The binder covered a surface of strands, loops and a helix, where nonpolar side chains lay among charged ones, on a bacterial dinitrogenase iron-molybdenum cofactor biosynthesis protein. No experiment stood behind the structures or binding outcomes described here; all were computed predictions.

Target sequence: MKIAIPVVEDMLAPRFGHCTSFAFFDVDAEKKEVLARQDMPAPPHRPDYFPNWLAECGIRLVIASGMGKRALALLRQKQIAAIVGAEIGVPEHLVGAYLNGQVESGENLCDGCYTVKIKLPAKPQA

Starting nanobody (VHH), numbered sequentially rather than by an antibody scheme: DVQLQESGGGLVQAGGSLRLSCAASGSLVSMIVVGWWRQAPGKEREFVARILNGDDIRLADSVKGRFTISIDSAENTLALQMNRLKPEDTAVYYCFAFRRGLYWGQGTQVTVSS

Predicted structure:
Amino acid sequence: MKIAIPVVEDMLAPRFGHCTSFAFFDVDAEKKEVLARQDMPAPPHRPDYFPNWLAECGIRLVIASGMGKRALALLRQKQIAAIVGAEIGVPEHLVGAYLNGQVESGENLCDGCYTVKIKLPAKPQA
Amino acid sequence: DVQLQESGGGLVQAGGSLRLSCAASGSLVSMIVVGWWRQAPGKEREFVARILNGDDIRLADSVKGRFTISIDSAENTLALQMNRLKPEDTAVYYCFAFRRGLYWGQGTQVTVSS
Repeated sequence: MKIAIPVVEDMLAPRFGHCTSFAFFDVDAEKKEVLARQDMPAPPHRPDYFPNWLAECGIRLVIASGMGKRALALLRQKQIAAIVGAEIGVPEHLVGAYLNGQVESGENLCDGCYTVKIKLPAKPQA
Repeated sequence: DVQLQESGGGLVQAGGSLRLSCAASGSLVSMIVVGWWRQAPGKEREFVARILNGDDIRLADSVKGRFTISIDSAENTLALQMNRLKPEDTAVYYCFAFRRGLYWGQGTQVTVSS
């Protein structure tokens, strides 16, 4: 499956619609492995176009910090799952934490953002 | 488990050059991401350069045209050639690698005097 992370200067962007690029990660969720990373410039269109474009790219999950209600609704319409409220950090850390079930919901960082809680595994490692 | 060790840092005058090296205990060409981040005193860690999937290079805008990143597969080292150094390049430089986990080196100090 493909995971998208909005990026500014190779860090998770504070807001989904305010990014310069997306990091796309190809993952094997059953093996908990990252297979590849590809960076895609954010399209020149308005940010409310991003969910449609991400669907065309085959994205199944977005990991973001802040995201507005409209973007989240558009992702849901495209059958794209979203994790919001992630801590700002290196995209590889976020993908790795997700694959190992270690993603906690962060606080909502913008009006109308939704937080999705993911239960952390008790103590898993490597 | 991958161990990373940086070398080549030091003091240099503005306009000078340094070459950083990162030795790795695991194969660098097999990593999904290898690269360099830096952290200046009192600032957050910032991206410098990376190689994706062994061949896709990106540099931060602030270092484009001055820095070059490469892998020496025979020596299994990641290099950062830094030219035309500026005082704002002063930082601790960290090597990183990612495949199943994210691995960081201990850092090497680069100090650029004006």

In the starting model, the binder's CDR1 and CDR2 loops lay against the target strand running from V34 to R37, while CDR1 and CDR3 reached the target's helical E92. From the binder's framework, W37 rested on target D10, M11 and V90, and F47 on target D10. Each trial was built on the best design so far, called the baseline, and compared with it.

In trial 1, the sequence containing R to K at position 58 and R to Y at position 100 was predicted to bind far more loosely. Binder R58 in CDR2 had made no consistent contact, whereas R100 in CDR3 had leaned on target E33. The variant could not be placed reliably. Losing a positive charge beside glutamate may have mattered, but the swaps were not tested apart.

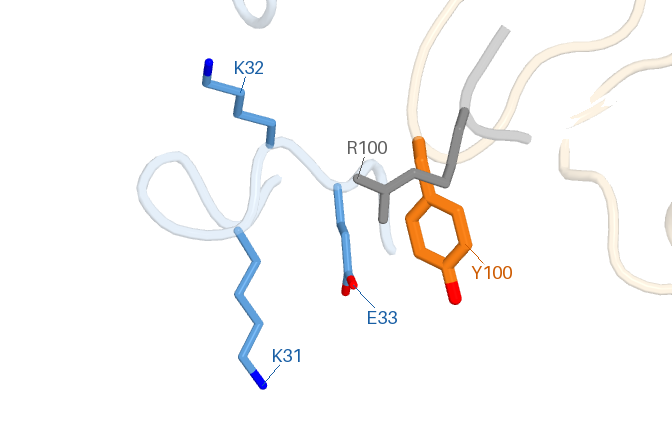
R to Y at binder position 100 is shown near target K31, K32 and E33, with the old side chain gray, the new one orange and target residues blue. The close-ups each come from a single predicted structure, whose polar contacts are dashed; a bond that most other predictions lack is treated as absent in the text.

Trial 2 gave reason to expect that L to Y at position 52 made binding much weaker. The binder's CDR2 leucine had rested against target R37, and with tyrosine no dependable binding arrangement emerged. A broad, rigid ring perhaps fitted poorly where an aliphatic side chain had sat.

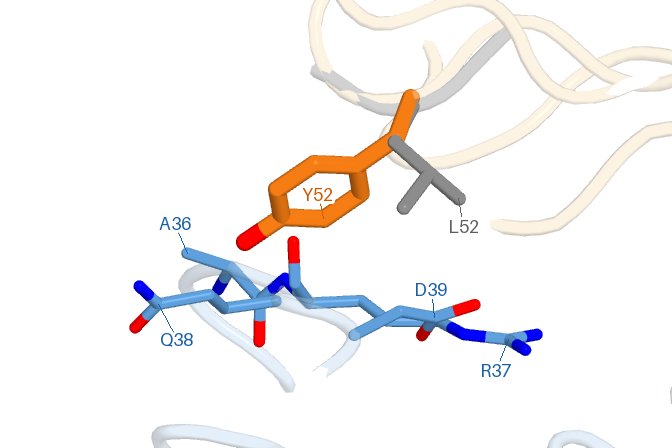
L to Y at binder position 52 is overlaid on the earlier pose beside target A36 to D39.

In trial 3, the binder bearing N to W at position 53 and F to L at position 98 was predicted to fall far short of the baseline. Binder N53 had touched target A36 and hydrogen-bonded to the backbone of R37, while binder F98 had lain against target V34 and E92. The pose became uncertain, which could reflect the lost amide, the lost phenyl ring or both.

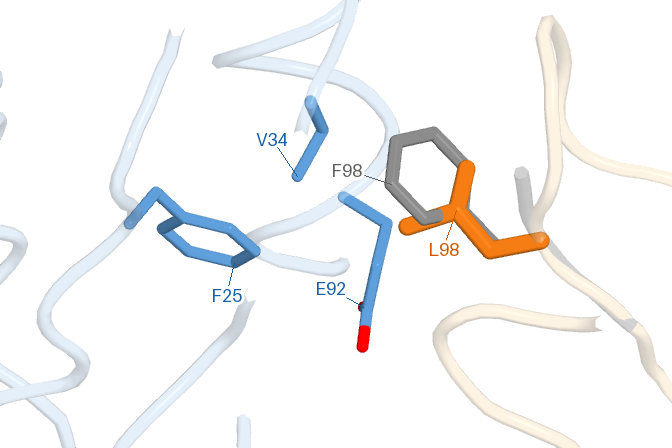
F to L at binder position 98 is overlaid on the earlier pose beside target F25, V34 and E92.

Engineered into the baseline in trial 4, N to R at position 53 greatly loosened predicted binding, leaving no trustworthy pose. Asparagine's short amide had reached the backbone of target R37. Arginine was probably too long to reproduce that bond, and it would have brought positive charge toward a target arginine.

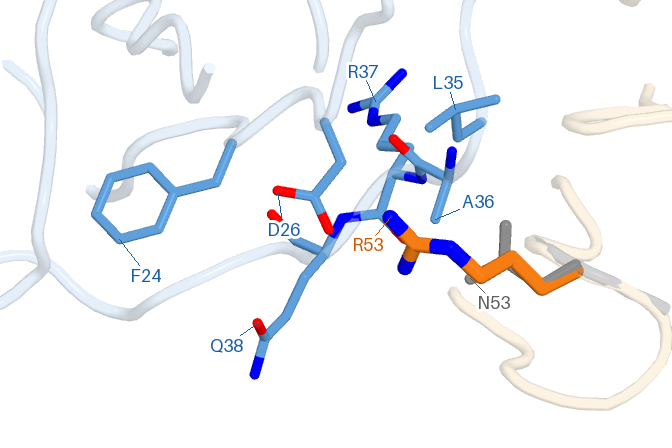
N to R at binder position 53 is overlaid on the earlier pose near target L35 to Q38.

Trial 5 swapped R to G at position 50, and the computed verdict was a severely impaired binder. In CDR2, binder R50 had formed salt bridges with target D10 and D39, despite sitting near the like charge of target R37. The variant found no convincing placement, plausibly because glycine offered those carboxylates nothing.

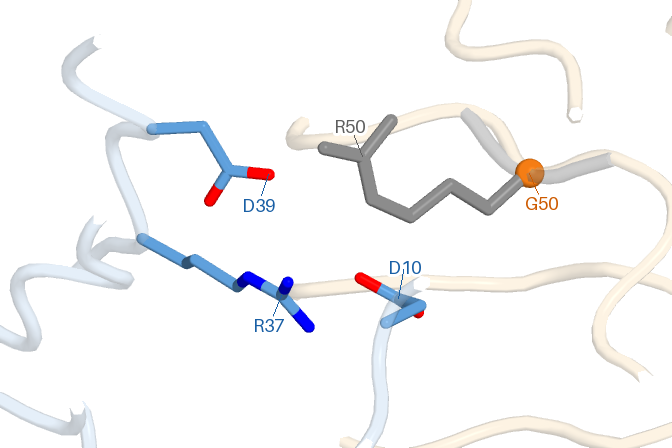
R to G at binder position 50 is overlaid on the earlier pose beside target D10, R37 and D39.

Following V to Q at position 33 and R to Y at position 99 in trial 6, the modelled complex was far less stable. Binder V33 had sat against target E92, while binder R99 had only grazed target V34. No new contacts could be trusted. Glutamine may have been too long for the site, although its effect could not be separated from the tyrosine's.

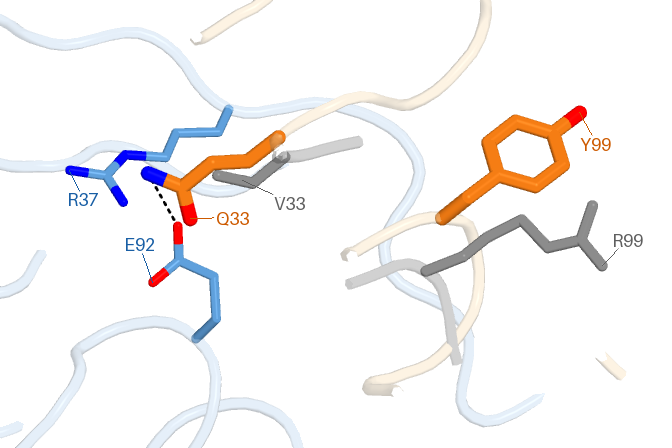
V to Q at binder position 33 and R to Y at position 99 appear with target R37 and E92.

In trial 7, the sequence containing F to Y at position 98 was predicted to bind much more loosely, and its pose was unresolved. The swap added only a hydroxyl to the ring that had met target V34 and E92. That suggested a snug site with little room for the oxygen or no partner to satisfy it.

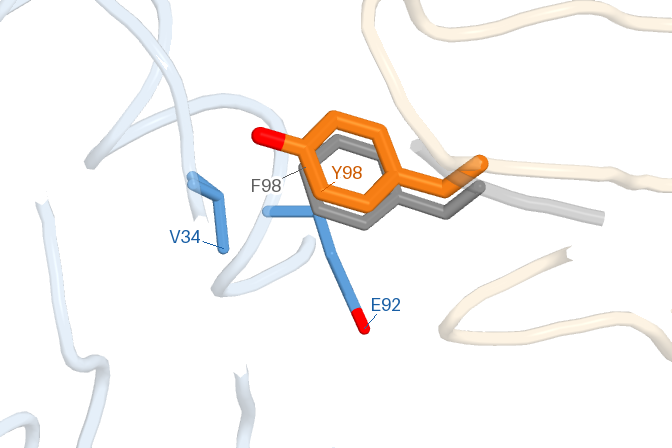
F to Y at binder position 98 appears with target V34 and E92.

From trial 8, R to F at position 50 was expected to make binding far weaker. Phenylalanine kept some bulk but could not replace the salt bridges to target D10 and D39, and no reliable pose remained. Together with the glycine result, this pointed to a need for charge.

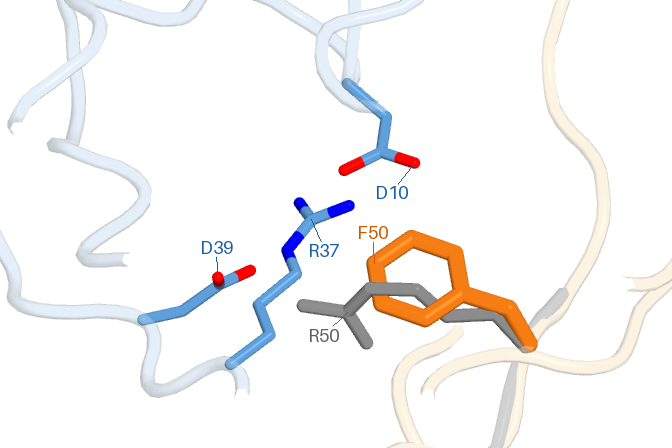
R to F at binder position 50 is overlaid on the earlier pose beside target D10, R37 and D39.

The trial 9 binder, bearing L to E at position 52 and F to W at position 96, was predicted to underperform the baseline badly. Binder L52 had pressed on target R37, and binder F96 had just brushed target E92. Glutamate might have paired with that arginine, yet no credible arrangement appeared. Repulsion from target D39 or the tryptophan's bulk could have been responsible.

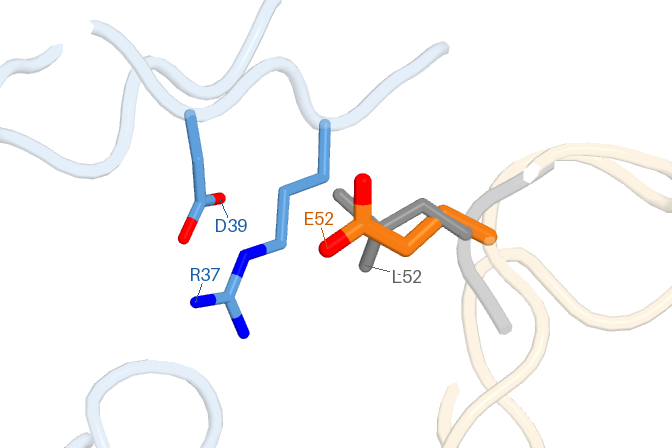
L to E at binder position 52 appears with target R37 and D39.

Introduced together in trial 10, V to F at position 33 and R to Y at position 100 sharply loosened predicted binding. The original side chains had met target E92 and E33, respectively, and the variant's placement was unclear. Aromatic rings may have suited these acidic neighbours poorly, but neither swap was isolated.

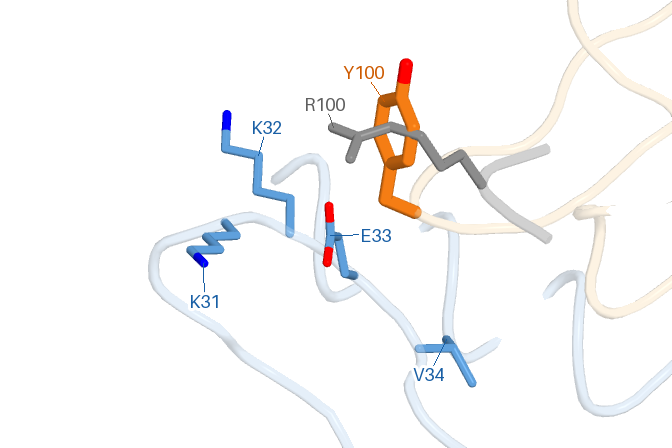
R to Y at binder position 100 appears with target K31 to V34.

Trial 11 combined I to R at position 32 with R to K at position 100, and the predicted verdict was a greatly impaired binder without a settled pose. Binder I32 had lain along target V34, L35, A36 and R37. Lysine kept the charge near target E33, so placing arginine on that largely nonpolar stretch seemed the likelier cause, though this was unproven.

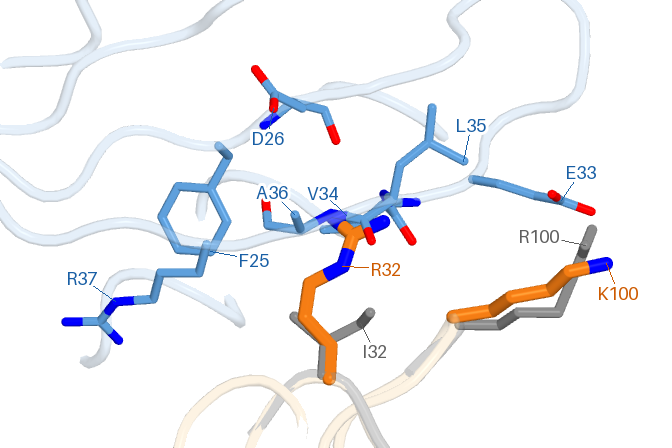
I to R at binder position 32 and R to K at position 100 are overlaid on the earlier pose near target E33 to R37.

After I to Y at position 32 in trial 12, the computed complex was much less stable and its geometry doubtful. Isoleucine had fitted against target V34 to R37, where tyrosine was probably too large. The starting design remained the baseline.

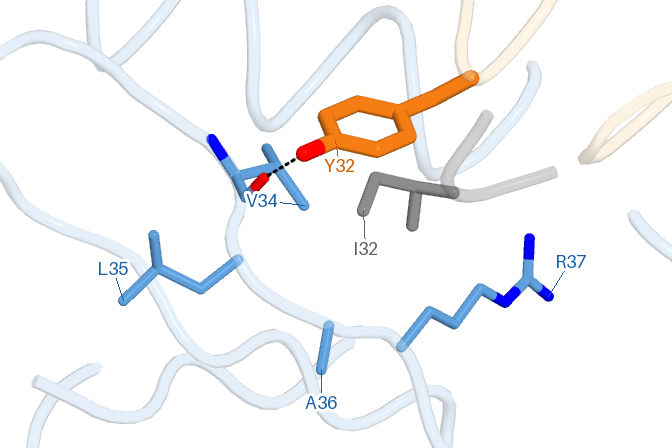
I to Y at binder position 32 appears with target V34 to R37.

In trial 13, the sequence containing V to L at position 29 and V to T at position 33 was predicted to bind more tightly. Neither residue at binder position 29 touched the target consistently. Binder T33 kept valine's packing against target E92 and added a hydrogen bond to it, although binder N53 lost contact with target A36. Threonine offers a hydroxyl within valine's shape, a plausible source of the gain, but leucine may have contributed. Both swaps were carried forward.

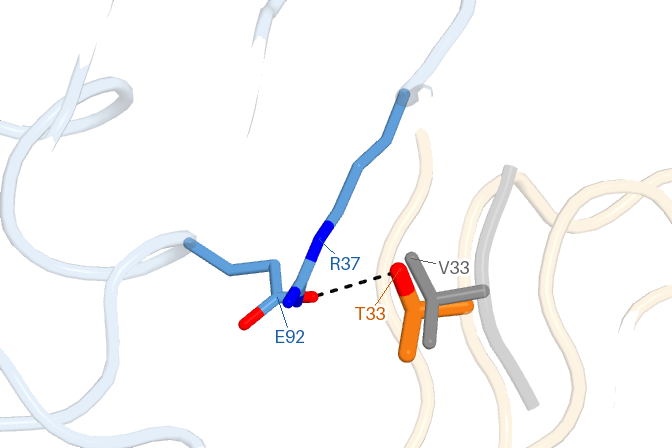
V to T at binder position 33 appears with target R37 and E92.

Trial 14 gave reason to expect that G to N at position 101 made binding stronger. The CDR3 glycine had made no lasting contact, whereas asparagine hydrogen-bonded to target N100 on the helix. Binder R100 gave up a salt bridge with target E33, settled against target K32 and also bonded to target N100. Binder N53 regained target A36. The added polar contacts apparently outweighed the lost bridge, and the swap joined the baseline.

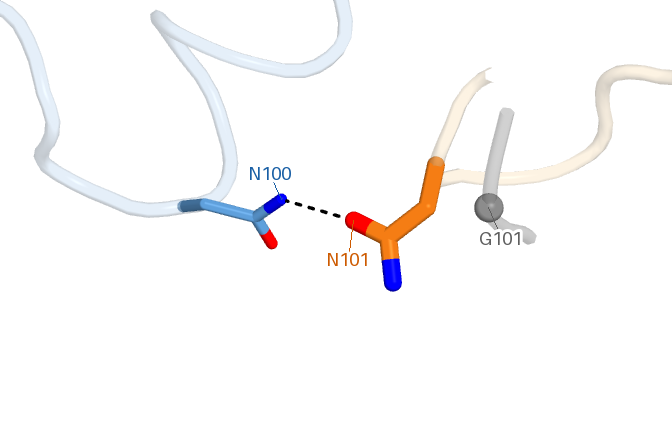
G to N at binder position 101 appears with target N100.

In trial 15, the binder bearing L to M at position 52 was predicted to outperform the baseline. Leucine had touched target R37, while methionine reached both R37 and D39. Its flexible, unbranched chain probably followed this surface better than leucine or the tyrosine tried earlier. The swap was kept.

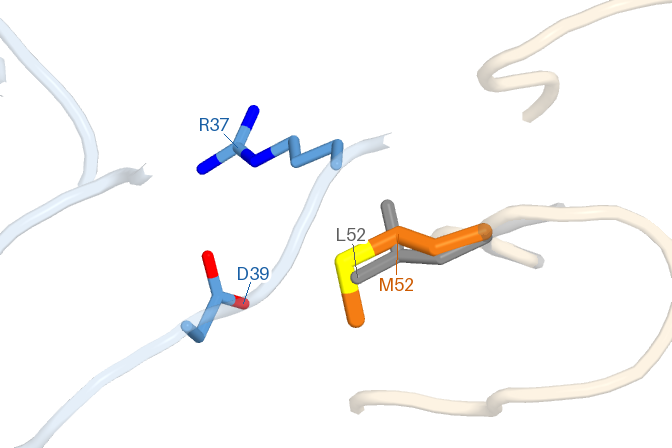
L to M at binder position 52 appears with target R37 and D39.

Engineered into this newer baseline in trial 16, I to Y at position 32 again greatly loosened predicted binding. Isoleucine had been resting on target V34, L35 and A36, and the variant could not be positioned with confidence. The gains elsewhere evidently did not make a ring acceptable here.

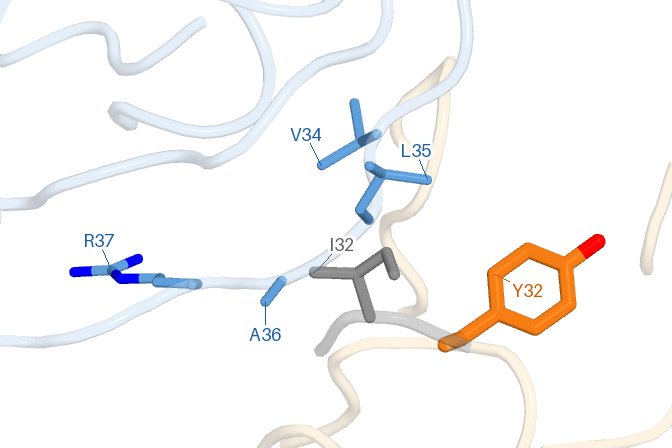
I to Y at binder position 32 is overlaid on the earlier pose beside target V34 to R37.

Trial 17 swapped R to P at position 100, and the computed verdict was an impaired binder. Arginine had lain against target K32 and bonded to target N100, while proline only skimmed target K32, V34, G96 and L99. Binder L102 also lost target V90. Proline cannot donate a hydrogen bond, and its constrained backbone may have shifted CDR3. The swap was dropped.

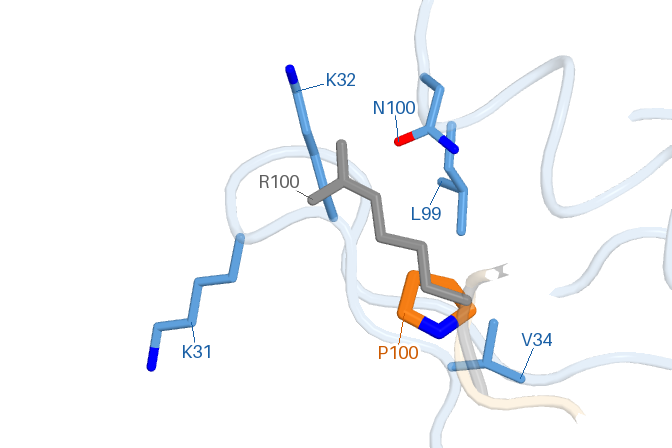
R to P at binder position 100 appears with target K31, K32, V34, L99 and N100.

Following N to I at position 101 in trial 18, the modelled complex was about as stable as the baseline. Isoleucine made only glancing contact with target N100, and the hydrogen bonds to it from binder positions 100 and 101 disappeared. The contacts did not explain why this cost so little, and the result cast doubt on those bonds as the reason asparagine had beaten glycine. The baseline kept asparagine.

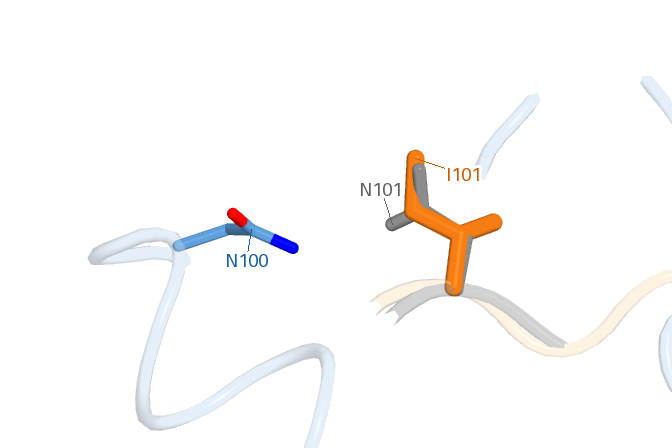
N to I at binder position 101 appears with target N100.

The best design came from trial 15 and was predicted to bind far better than the start. It carried V to L at position 29, V to T at position 33, L to M at position 52 and G to N at position 101.

Final sequence: DVQLQESGGGLVQAGGSLRLSCAASGSLLSMITVGWWRQAPGKEREFVARIMNGDDIRLADSVKGRFTISIDSAENTLALQMNRLKPEDTAVYYCFAFRRNLYWGQGTQVTVSS

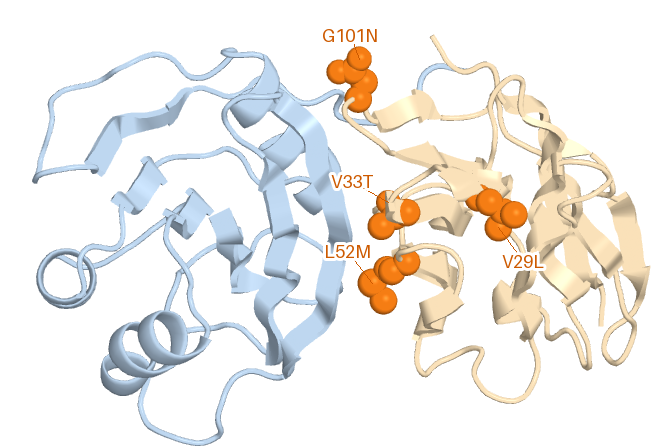
The final complex is shown with the target pale blue, the binder pale orange and the side chains that differ from the start as orange spheres.

Along the target's strand and its acidic neighbours, the predictions favored an aliphatic binder I32 against target V34 to A36, a short amide at binder N53 for the backbone of target R37, a flexible binder M52 over target R37 and D39, and a positive binder R50 for target D10 and D39. Binder R58 also paired with target D10 in the final model. The binder's framework contacts, W37 and F47 around target D10 and Y94 and W104 on target P124, went untested.

At the helix, the predictions favored an unsubstituted binder F98 against target V34, E92 and V95, and probably a small hydroxyl side chain at binder position 33 for target E92, though it was only tried alongside L29. Near target N100, they preferred arginine over proline at binder position 100 and accepted asparagine or isoleucine at 101. The binder changes to avoid on these predictions were tyrosine at 32, 52 or 98, arginine at 53 and loss of the charge at 50.